Editing a helical minibinder against a Bacillota 8-oxo-dGTP diphosphatase

A tyrosine near the end of a target helix was the most distinctive residue of this site, offering both an aromatic ring and a hydroxyl group. Around it lay a leucine, several isoleucines and a rim of polar and charged residues. The target was an 8-oxo-dGTP diphosphatase from Bacillota, and the binder was a helical miniprotein of 69 residues. The structures and binding outcomes here were all computed, with no experimental measurements behind them.

Target sequence: MKFIIKFIHIISKIKWKIIKPITIGVRIILIDNNKILLVKHTYDNYWYLPGGGVKKGESFEEAICRELKEELGIEIDDMNLFGVYNNFSEGKNDNIIIFESENFQMNNKKSIEIEEFKFCEIDDTLKGLSPGTKRRLKEYLEGNKPYFGMW

Starting binder sequence: MSLAMAFVLRLLRQVTNPEDRAQLEEILRQLEALAADTSVSPKAKKKAEIQYIFELKRVRRRMERRAAQ

Backbone model:
């Protein structure tokens, strides 16, 4: 019944405003032939770094490896820490850990939540990046890892 | 100063291997020449700079591997 689902959704929104949970997410800068992998989800118009949320009992490496395999069929051979960031916008308490890698294999699999992915040259004409992604690309070009601060 | 020039200067302060140092010094000379070259458009200079940044990242990874033994 749509009414029951709507009611549960409203209760969940009220609970989130009161509890304000601390969340952890992981994303990764993947480079192949000097091009960066970006993803666009079916429900959003921005280009993002691939990744997702960390599950209970999961290490950060396990989380990013799982997300990449689920979303894109990517298997990472090695990775390094790029930076850690807080995101307090809109009352969130979100923490984002970014990895980087140039050593990975791609299978031709894409989840239904991913509309498109592409390997892009990093230059001034790259448009449609989320603000957080844009700031990370600028940091990537600066070469001052590891980074920490606000998303 | 460009991002690539700042990056190469930071690596030159860290480098211990003579071959890595020579490569970094050559990249710095090439970046200086690129900056002074009035025949190259600003867009083309930025594109070349980004390619140097990727090369610098590869040199840093090699320096890190040497340090890890």
């Amino acid at each position: 019944m749509k009414f029951i689902i709507k009611f549960i959704h409203i209760i969940s929104k009220i609970k989130w405003k009161i509890i304000k949970p601390i969340t952890i997410g992981v994303r990764i800068i993947l480079i192949d032939n000097n091009k960066i992998l970006l993803v666009k989800h079916t429900y959003d118009n921005y280009w993002y770094l691939p990744g997702g949320g960390v599950k209970k009992g999961e290490s950060f490496e396990e989380a990013i490896c799982r997300e990449l395999k689920e979303e894109l069929g990517i298997e990472i051979d090695d990775m390094n820490l790029f930076g850690v960031y807080n995101n307090f916008s809109e009352g969130k308490n979100d923490n984002i850990i970014i990895f980087e890698s140039e050593n990975f294999q791609m299978n031709n699999k894409k989840s239904i939540e991913i509309e498109e992915f592409k390997f892009c040259e990093i230059d001034d004409t790259l448009k449609g990046l989320s603000p957080g992604t844009k700031r990370r690309l600028k940091e990537y070009l600066e070469g001052n890892k590891p980074y920490f601060g606000m998303w | 100063m460009s991002l690539a020039m700042a990056f190469v200067l930071r690596l030159l302060r860290q480098v211990t291997n003579p071959e890595d140092r020579a490569q970094l010094e050559e990249i710095l000379r090439q970046l200086e020449a690129l900056a002074a070259d009035t025949s190259v458009s600003p867009k083309a200079k930025k594109k070349a700079e980004i390619q140097y940044i990727f090369e610098l990242k590869r040199v840093r990874r090699r320096m890190e591997r040497r340090a890890a033994q």

The starting design met the target with its first and third helices. On helix 1, L3 rested against target L141 and E142, F7 lay on target G143, and R10 hydrogen-bonded to target N144 and the backbone of E142 and G143. Helix 3 supplied the nonpolar side chains I50, I53 and F54, along with the polar Q51, K57, R58, R60 and R61. Each trial was built on the best design so far, called the incumbent, and compared with it.

Trial 1 combined F54->S and K57->W, which greatly decreased the binder's predicted affinity for the target. The ring of binder F54 had sat against target I31, N34 and Y140, while binder K57 had lain along Y140 and hydrogen-bonded to its backbone. The variant could not be placed reliably on the target. Serine probably left a nonpolar surface uncovered, and tryptophan may have been too bulky, but their effects could not be separated.

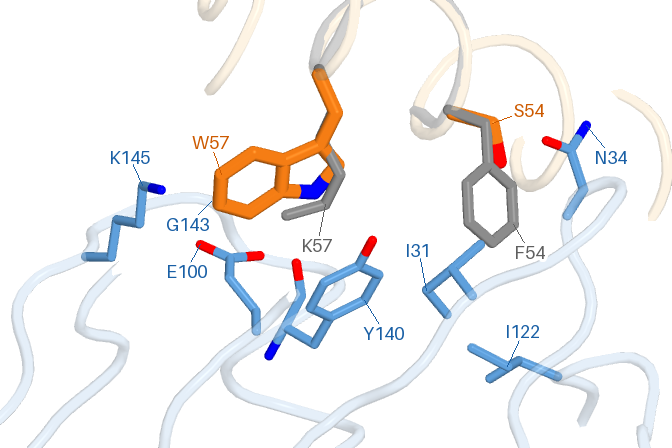
Binder edits K57->W and F54->S are laid onto the earlier design's pose, with old side chains in gray, new ones in orange, and target residues including I31, N34, I122 and Y140 in blue. In every panel, a dashed line is a polar contact in that particular model; only those that persist from model to model count as bonds in the text.

With L3->E and K57->D in trial 2, the modelled hold of the binder on the target loosened sharply. No dependable bound arrangement emerged. Glutamate put a negative charge where binder L3 had touched target L141 and the acidic E142, and aspartate was probably unable to reproduce the lysine's bond to the backbone of target Y140. Either edit could have caused the loss.

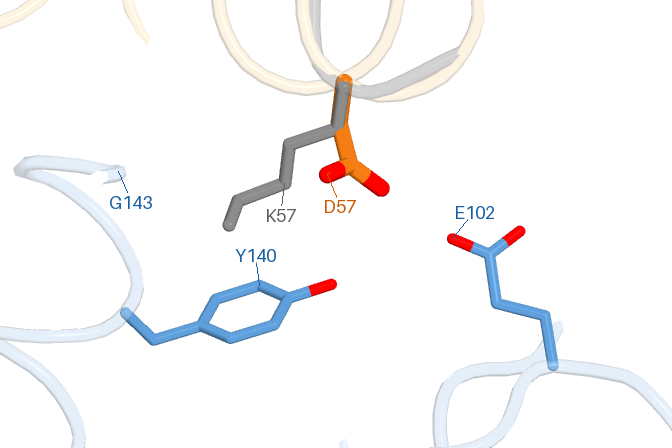
Binder edit K57->D is laid onto the earlier design's pose beside target E102, Y140 and G143.

Bearing I50->Q and F54->H in trial 3, the binder was predicted to bind far less strongly. Binder I50 had leaned on target D123 and L141, a helical turn away from binder F54. Both replacements kept much of the original bulk while adding polarity, and the variant's position on the target became uncertain. This suggested that size alone was not enough at one or both positions. The starting design remained the incumbent.

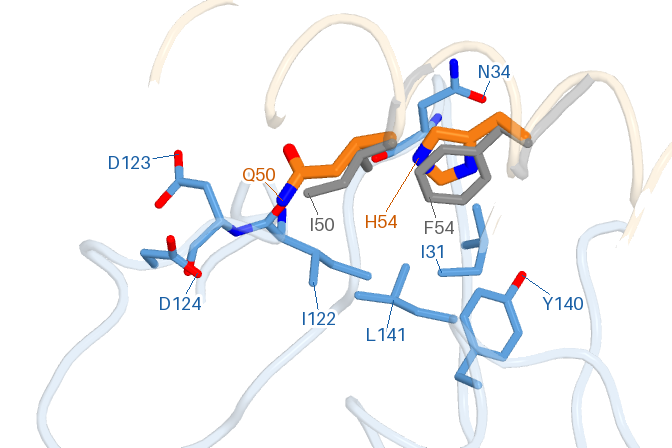
Binder edits F54->H and I50->Q are overlaid on the earlier pose among target I31, N34, I122, D123, Y140 and L141.

In trial 4, the R60->Q variant bound more favorably than the incumbent in the computed complex. Binder R60, on helix 3, had hydrogen-bonded to the backbone of target G143, but it had also pressed its positive charge close to target K145. Neutral glutamine kept the hydrogen bond without that repulsion, which probably explained the gain. New salt bridges joined binder K57, R58 and E64 to target E100, E102 and K145, respectively, although binder L3 eased away from target E142. The variant became the incumbent.

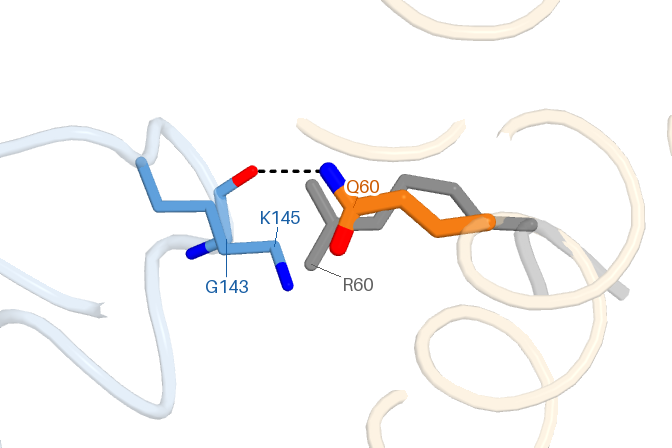
Binder edit R60->Q is shown with target G143 and K145.

Trial 5 introduced A48->R and I50->R on helix 3, and the pair lowered predicted affinity by a large margin. Binder A48 had made no lasting contact with the target, whereas binder I50 had rested on target D123. An arginine near that aspartate might have seemed a good match, but the variant settled into no convincing pose. The trial could not show which arginine was responsible.

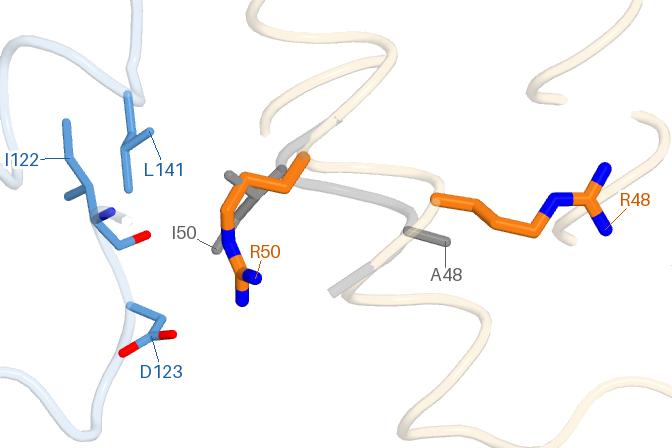
Binder edits I50->R and A48->R are shown with target I122, D123 and L141.

With L3->P in trial 6, the binder's predicted hold loosened. In the incumbent, L3 only grazed target L141 and E142. Proline kept just a faint touch on L141, and binder I50 lost its contact with target D123. Proline is often tolerated in the first turn of a helix, so a thinning of contacts was a likelier explanation than a broken fold, though the evidence was modest.

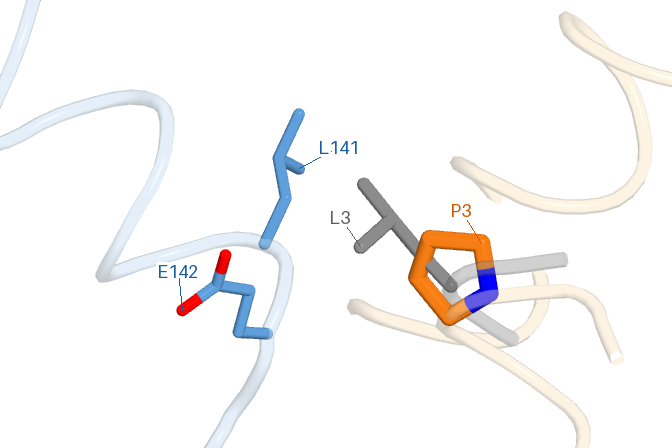
Binder edit L3->P is shown beside target L141 and E142.

Carrying L3->V and F54->L in trial 7, the binder was expected to bind less strongly. Valine settled against target E142, but leucine only brushed target I122 and L141, where phenylalanine had fitted against I31, N34 and I122. The hydrogen bond from binder Q51 to target N34 disappeared, as did the salt bridge from binder R58 to target E102, and binder E64 drew near the like-charged target E100. The contacts hinted that leucine could not fill the ring's place, but neither edit was tested alone.

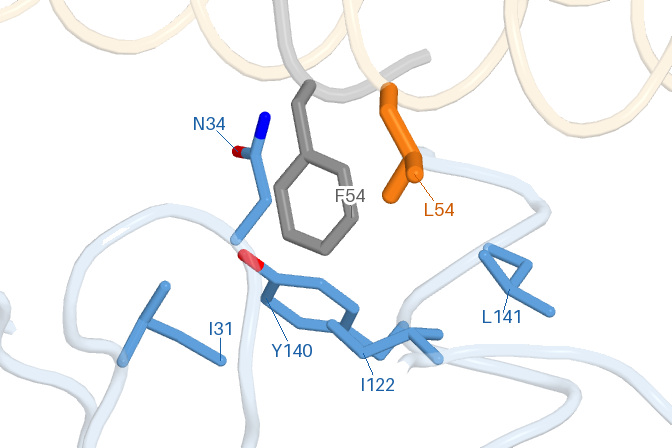
Binder edit F54->L is shown among target I31, N34, I122, Y140 and L141.

In trial 8, the modelled I53->V variant bound about as favorably as the incumbent. This helix 3 position stayed against target L141 with a side chain one carbon smaller. Binder R61 gained a salt bridge to target E100, while binder I50 parted from target D123, and these changes may have offset each other. The edit was not kept.

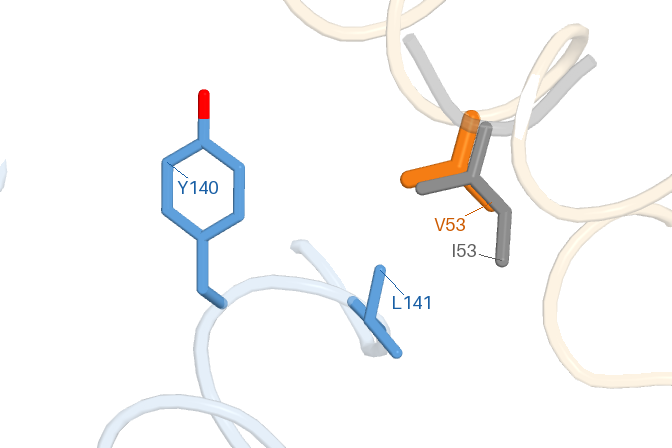
Binder edit I53->V is shown next to target Y140 and L141.

Trial 9 made I50->R alone, which greatly decreased predicted affinity. Where the isoleucine had lain against target D123, the arginine left no trustworthy interface to examine. This edit was therefore sufficient for a loss like that in trial 5. Acidic neighbors on the target apparently could not compensate for placing a long, charged side chain near its nonpolar I122 and L141.

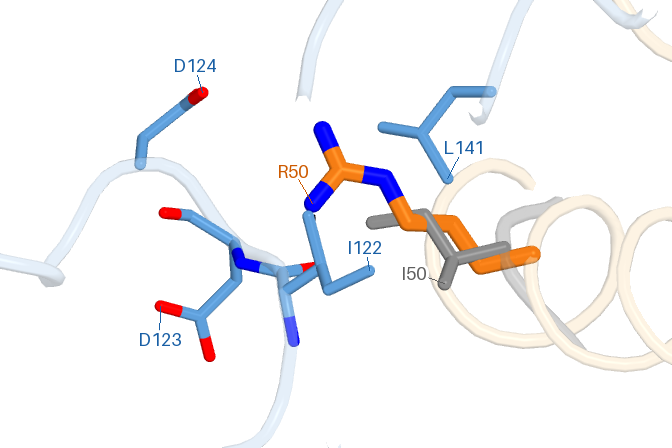
Binder edit I50->R is shown with target I122, D123, D124 and L141.

With L3->P and K57->H in trial 10, the computed hold on the target tightened greatly. Proline, like the leucine before it, only skimmed target L141 and E142. Binder K57 had formed a salt bridge with target E100 and lain against Y140. Histidine gave up the bridge, nestled against both target Y140 and K145, and hydrogen-bonded to K145 and the Y140 backbone. Elsewhere, binder K46 gained a salt bridge to target D124, and binder I50 and F54 reached target L141 and I36, respectively. The links from binder Q60 to target G143 and from binder E64 to target K145 were lost.

Because L3->P alone had been unfavorable on the same incumbent, the gain pointed to K57->H, at least in the company of proline. A compact, mostly neutral ring plausibly suited a place between a tyrosine and a lysine better than another positive charge did. Both edits joined R60->Q in the new incumbent.

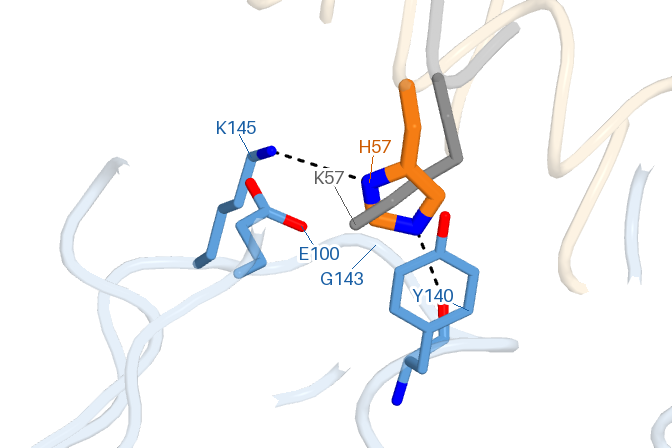
Binder edit K57->H is shown with target E100, Y140, G143 and K145.

Bearing K46->A in trial 11, the binder was predicted to bind much less strongly. Alanine removed the helix 3 lysine that had just paired with target D124, and the variant had no well-defined placement. The salt bridge probably secured this end of the helix, even though it had been absent from earlier incumbents.

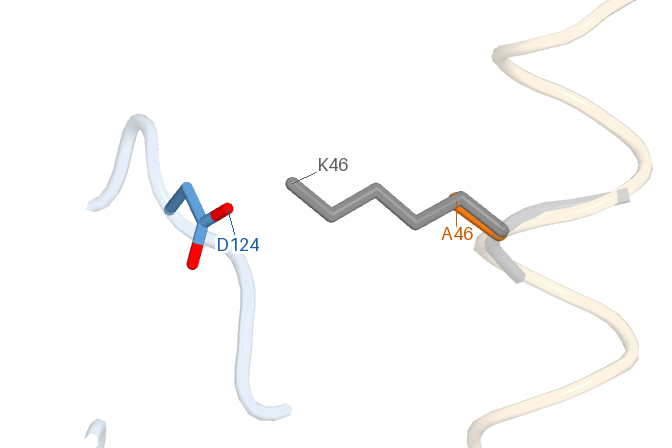
Binder edit K46->A is laid onto the earlier design's pose near target D124.

Trial 12 repeated I53->V, and this time the variant bound more favorably than the incumbent in the modelled complex. Isoleucine had contacted target L141, whereas valine lay against both Y140 and L141, and binder P3 closed onto target E142. The same edit had been neutral in trial 8, so the smaller side chain may have allowed a closer fit only once P3 and H57 were present in the binder. The edit was carried forward.

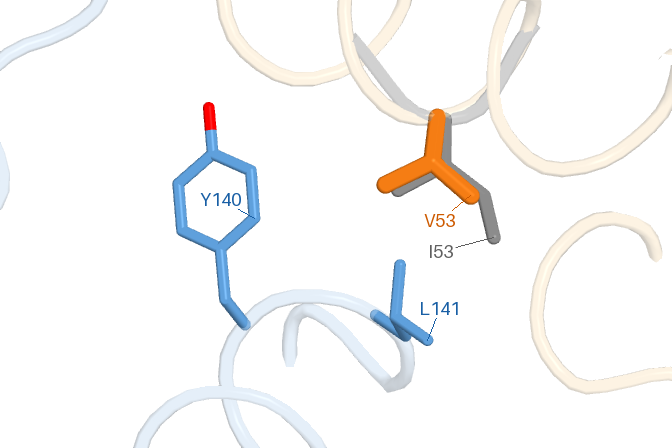
Binder edit I53->V is shown alongside target Y140 and L141.

Trial 13 paired D20->L with Q30->G, which sharply reduced the binder's predicted affinity. Both positions were on helix 2 and neither had consistently touched the target, so lost contacts did not explain why the variant lacked a reliable pose. Glycine in the middle of a helix tends to destabilize it, which made an effect on the binder's own fold possible.

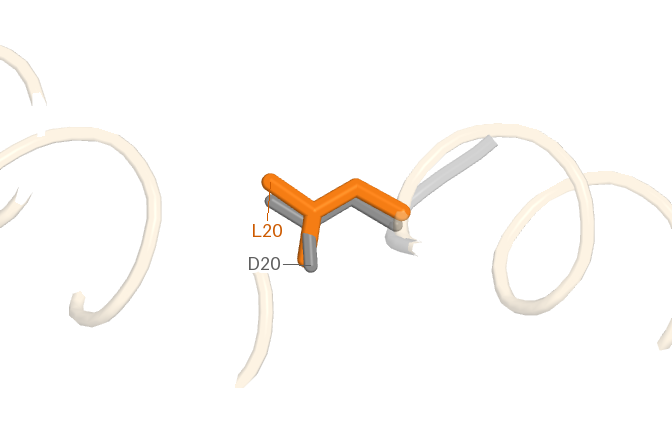
Binder edit D20->L is overlaid on the earlier pose, with no target residue close enough to be drawn.

With F54->N in trial 14, the predicted hold loosened greatly. The phenylalanine had spanned target I31, N34, I36, I122 and Y140. Asparagine stayed against N34 and hydrogen-bonded to N34 and Y140, but it left the isoleucines behind. Binder H57 also lost target K145 and binder P3 drew back from target E142, while binder E64 gained a hydrogen bond to target N80. The new polar bonds apparently could not replace the buried nonpolar surface, in keeping with the losses in every other variant that altered F54.

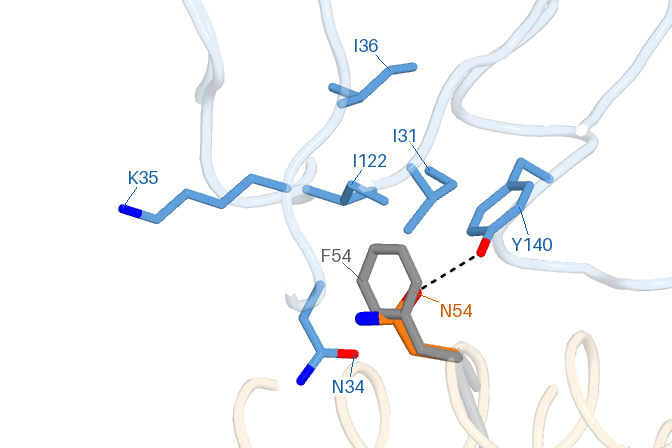
Binder edit F54->N is shown among target I31, N34, K35, I36, I122 and Y140.

Carrying D20->L alone in trial 15, the binder was expected to bind with about unchanged strength. Neither aspartate nor leucine engaged the target in any sustained way. This implicated Q30->G in the loss of trial 13, either by itself or in combination with the leucine. The incumbent was retained.

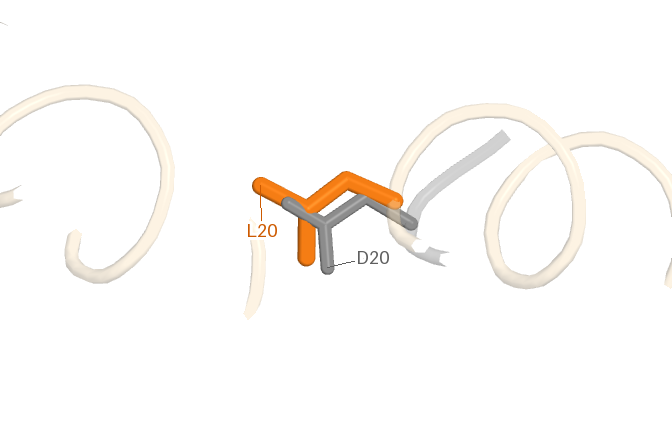
Binder edit D20->L is shown with no target residue near enough to appear.

In trial 16, the N17->D variant bound about as favorably as the incumbent in the computed complex. The position lay in a binder loop and had no persistent target contact before or after, so the added charge probably had little to act on. The edit was not adopted.

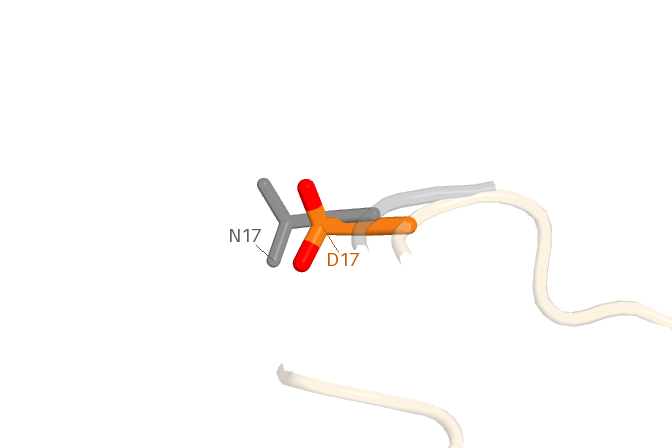
Binder edit N17->D is shown with no target residue within drawing range.

The best design overall was the one from trial 12, carrying L3->P, I53->V, K57->H and R60->Q. It was predicted to bind far more favorably than the starting design, and its interface was modelled with confidence.

Final binder sequence: MSPAMAFVLRLLRQVTNPEDRAQLEEILRQLEALAADTSVSPKAKKKAEIQYVFELHRVQRRMERRAAQ

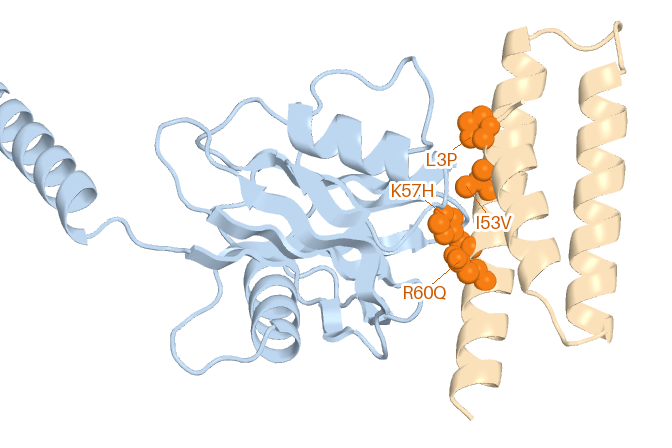
The whole final complex is shown with the target in pale blue, the binder in pale orange, and side chains that differ from the start as orange spheres.

Taken together, the predictions favored a nonpolar center on binder helix 3. Phenylalanine at 54 covered target I31, I36, I122 and Y140, isoleucine at 50 met target I122 and L141, and valine at 53 fitted against target Y140 and L141 in the later background. Near target K145, neutral or mostly neutral polar side chains were preferred, namely histidine at binder position 57 and glutamine at 60. Positive charge belonged opposite the acidic rim, with binder K46 at target D124 and binder R58 and R61 at target E102, R61 also reaching E100. Binder F7, R10 and Q51 kept their contacts, but they, like R58 and R61, were never edited, and proline at 3 showed no benefit of its own.

The predictions disfavored smaller or polar replacements for binder F54, arginine at 50, and removal of the lysine at 46. Tryptophan or aspartate at 57 and glycine within helix 2 also appeared only in variants expected to bind much more weakly, although each came with a second edit.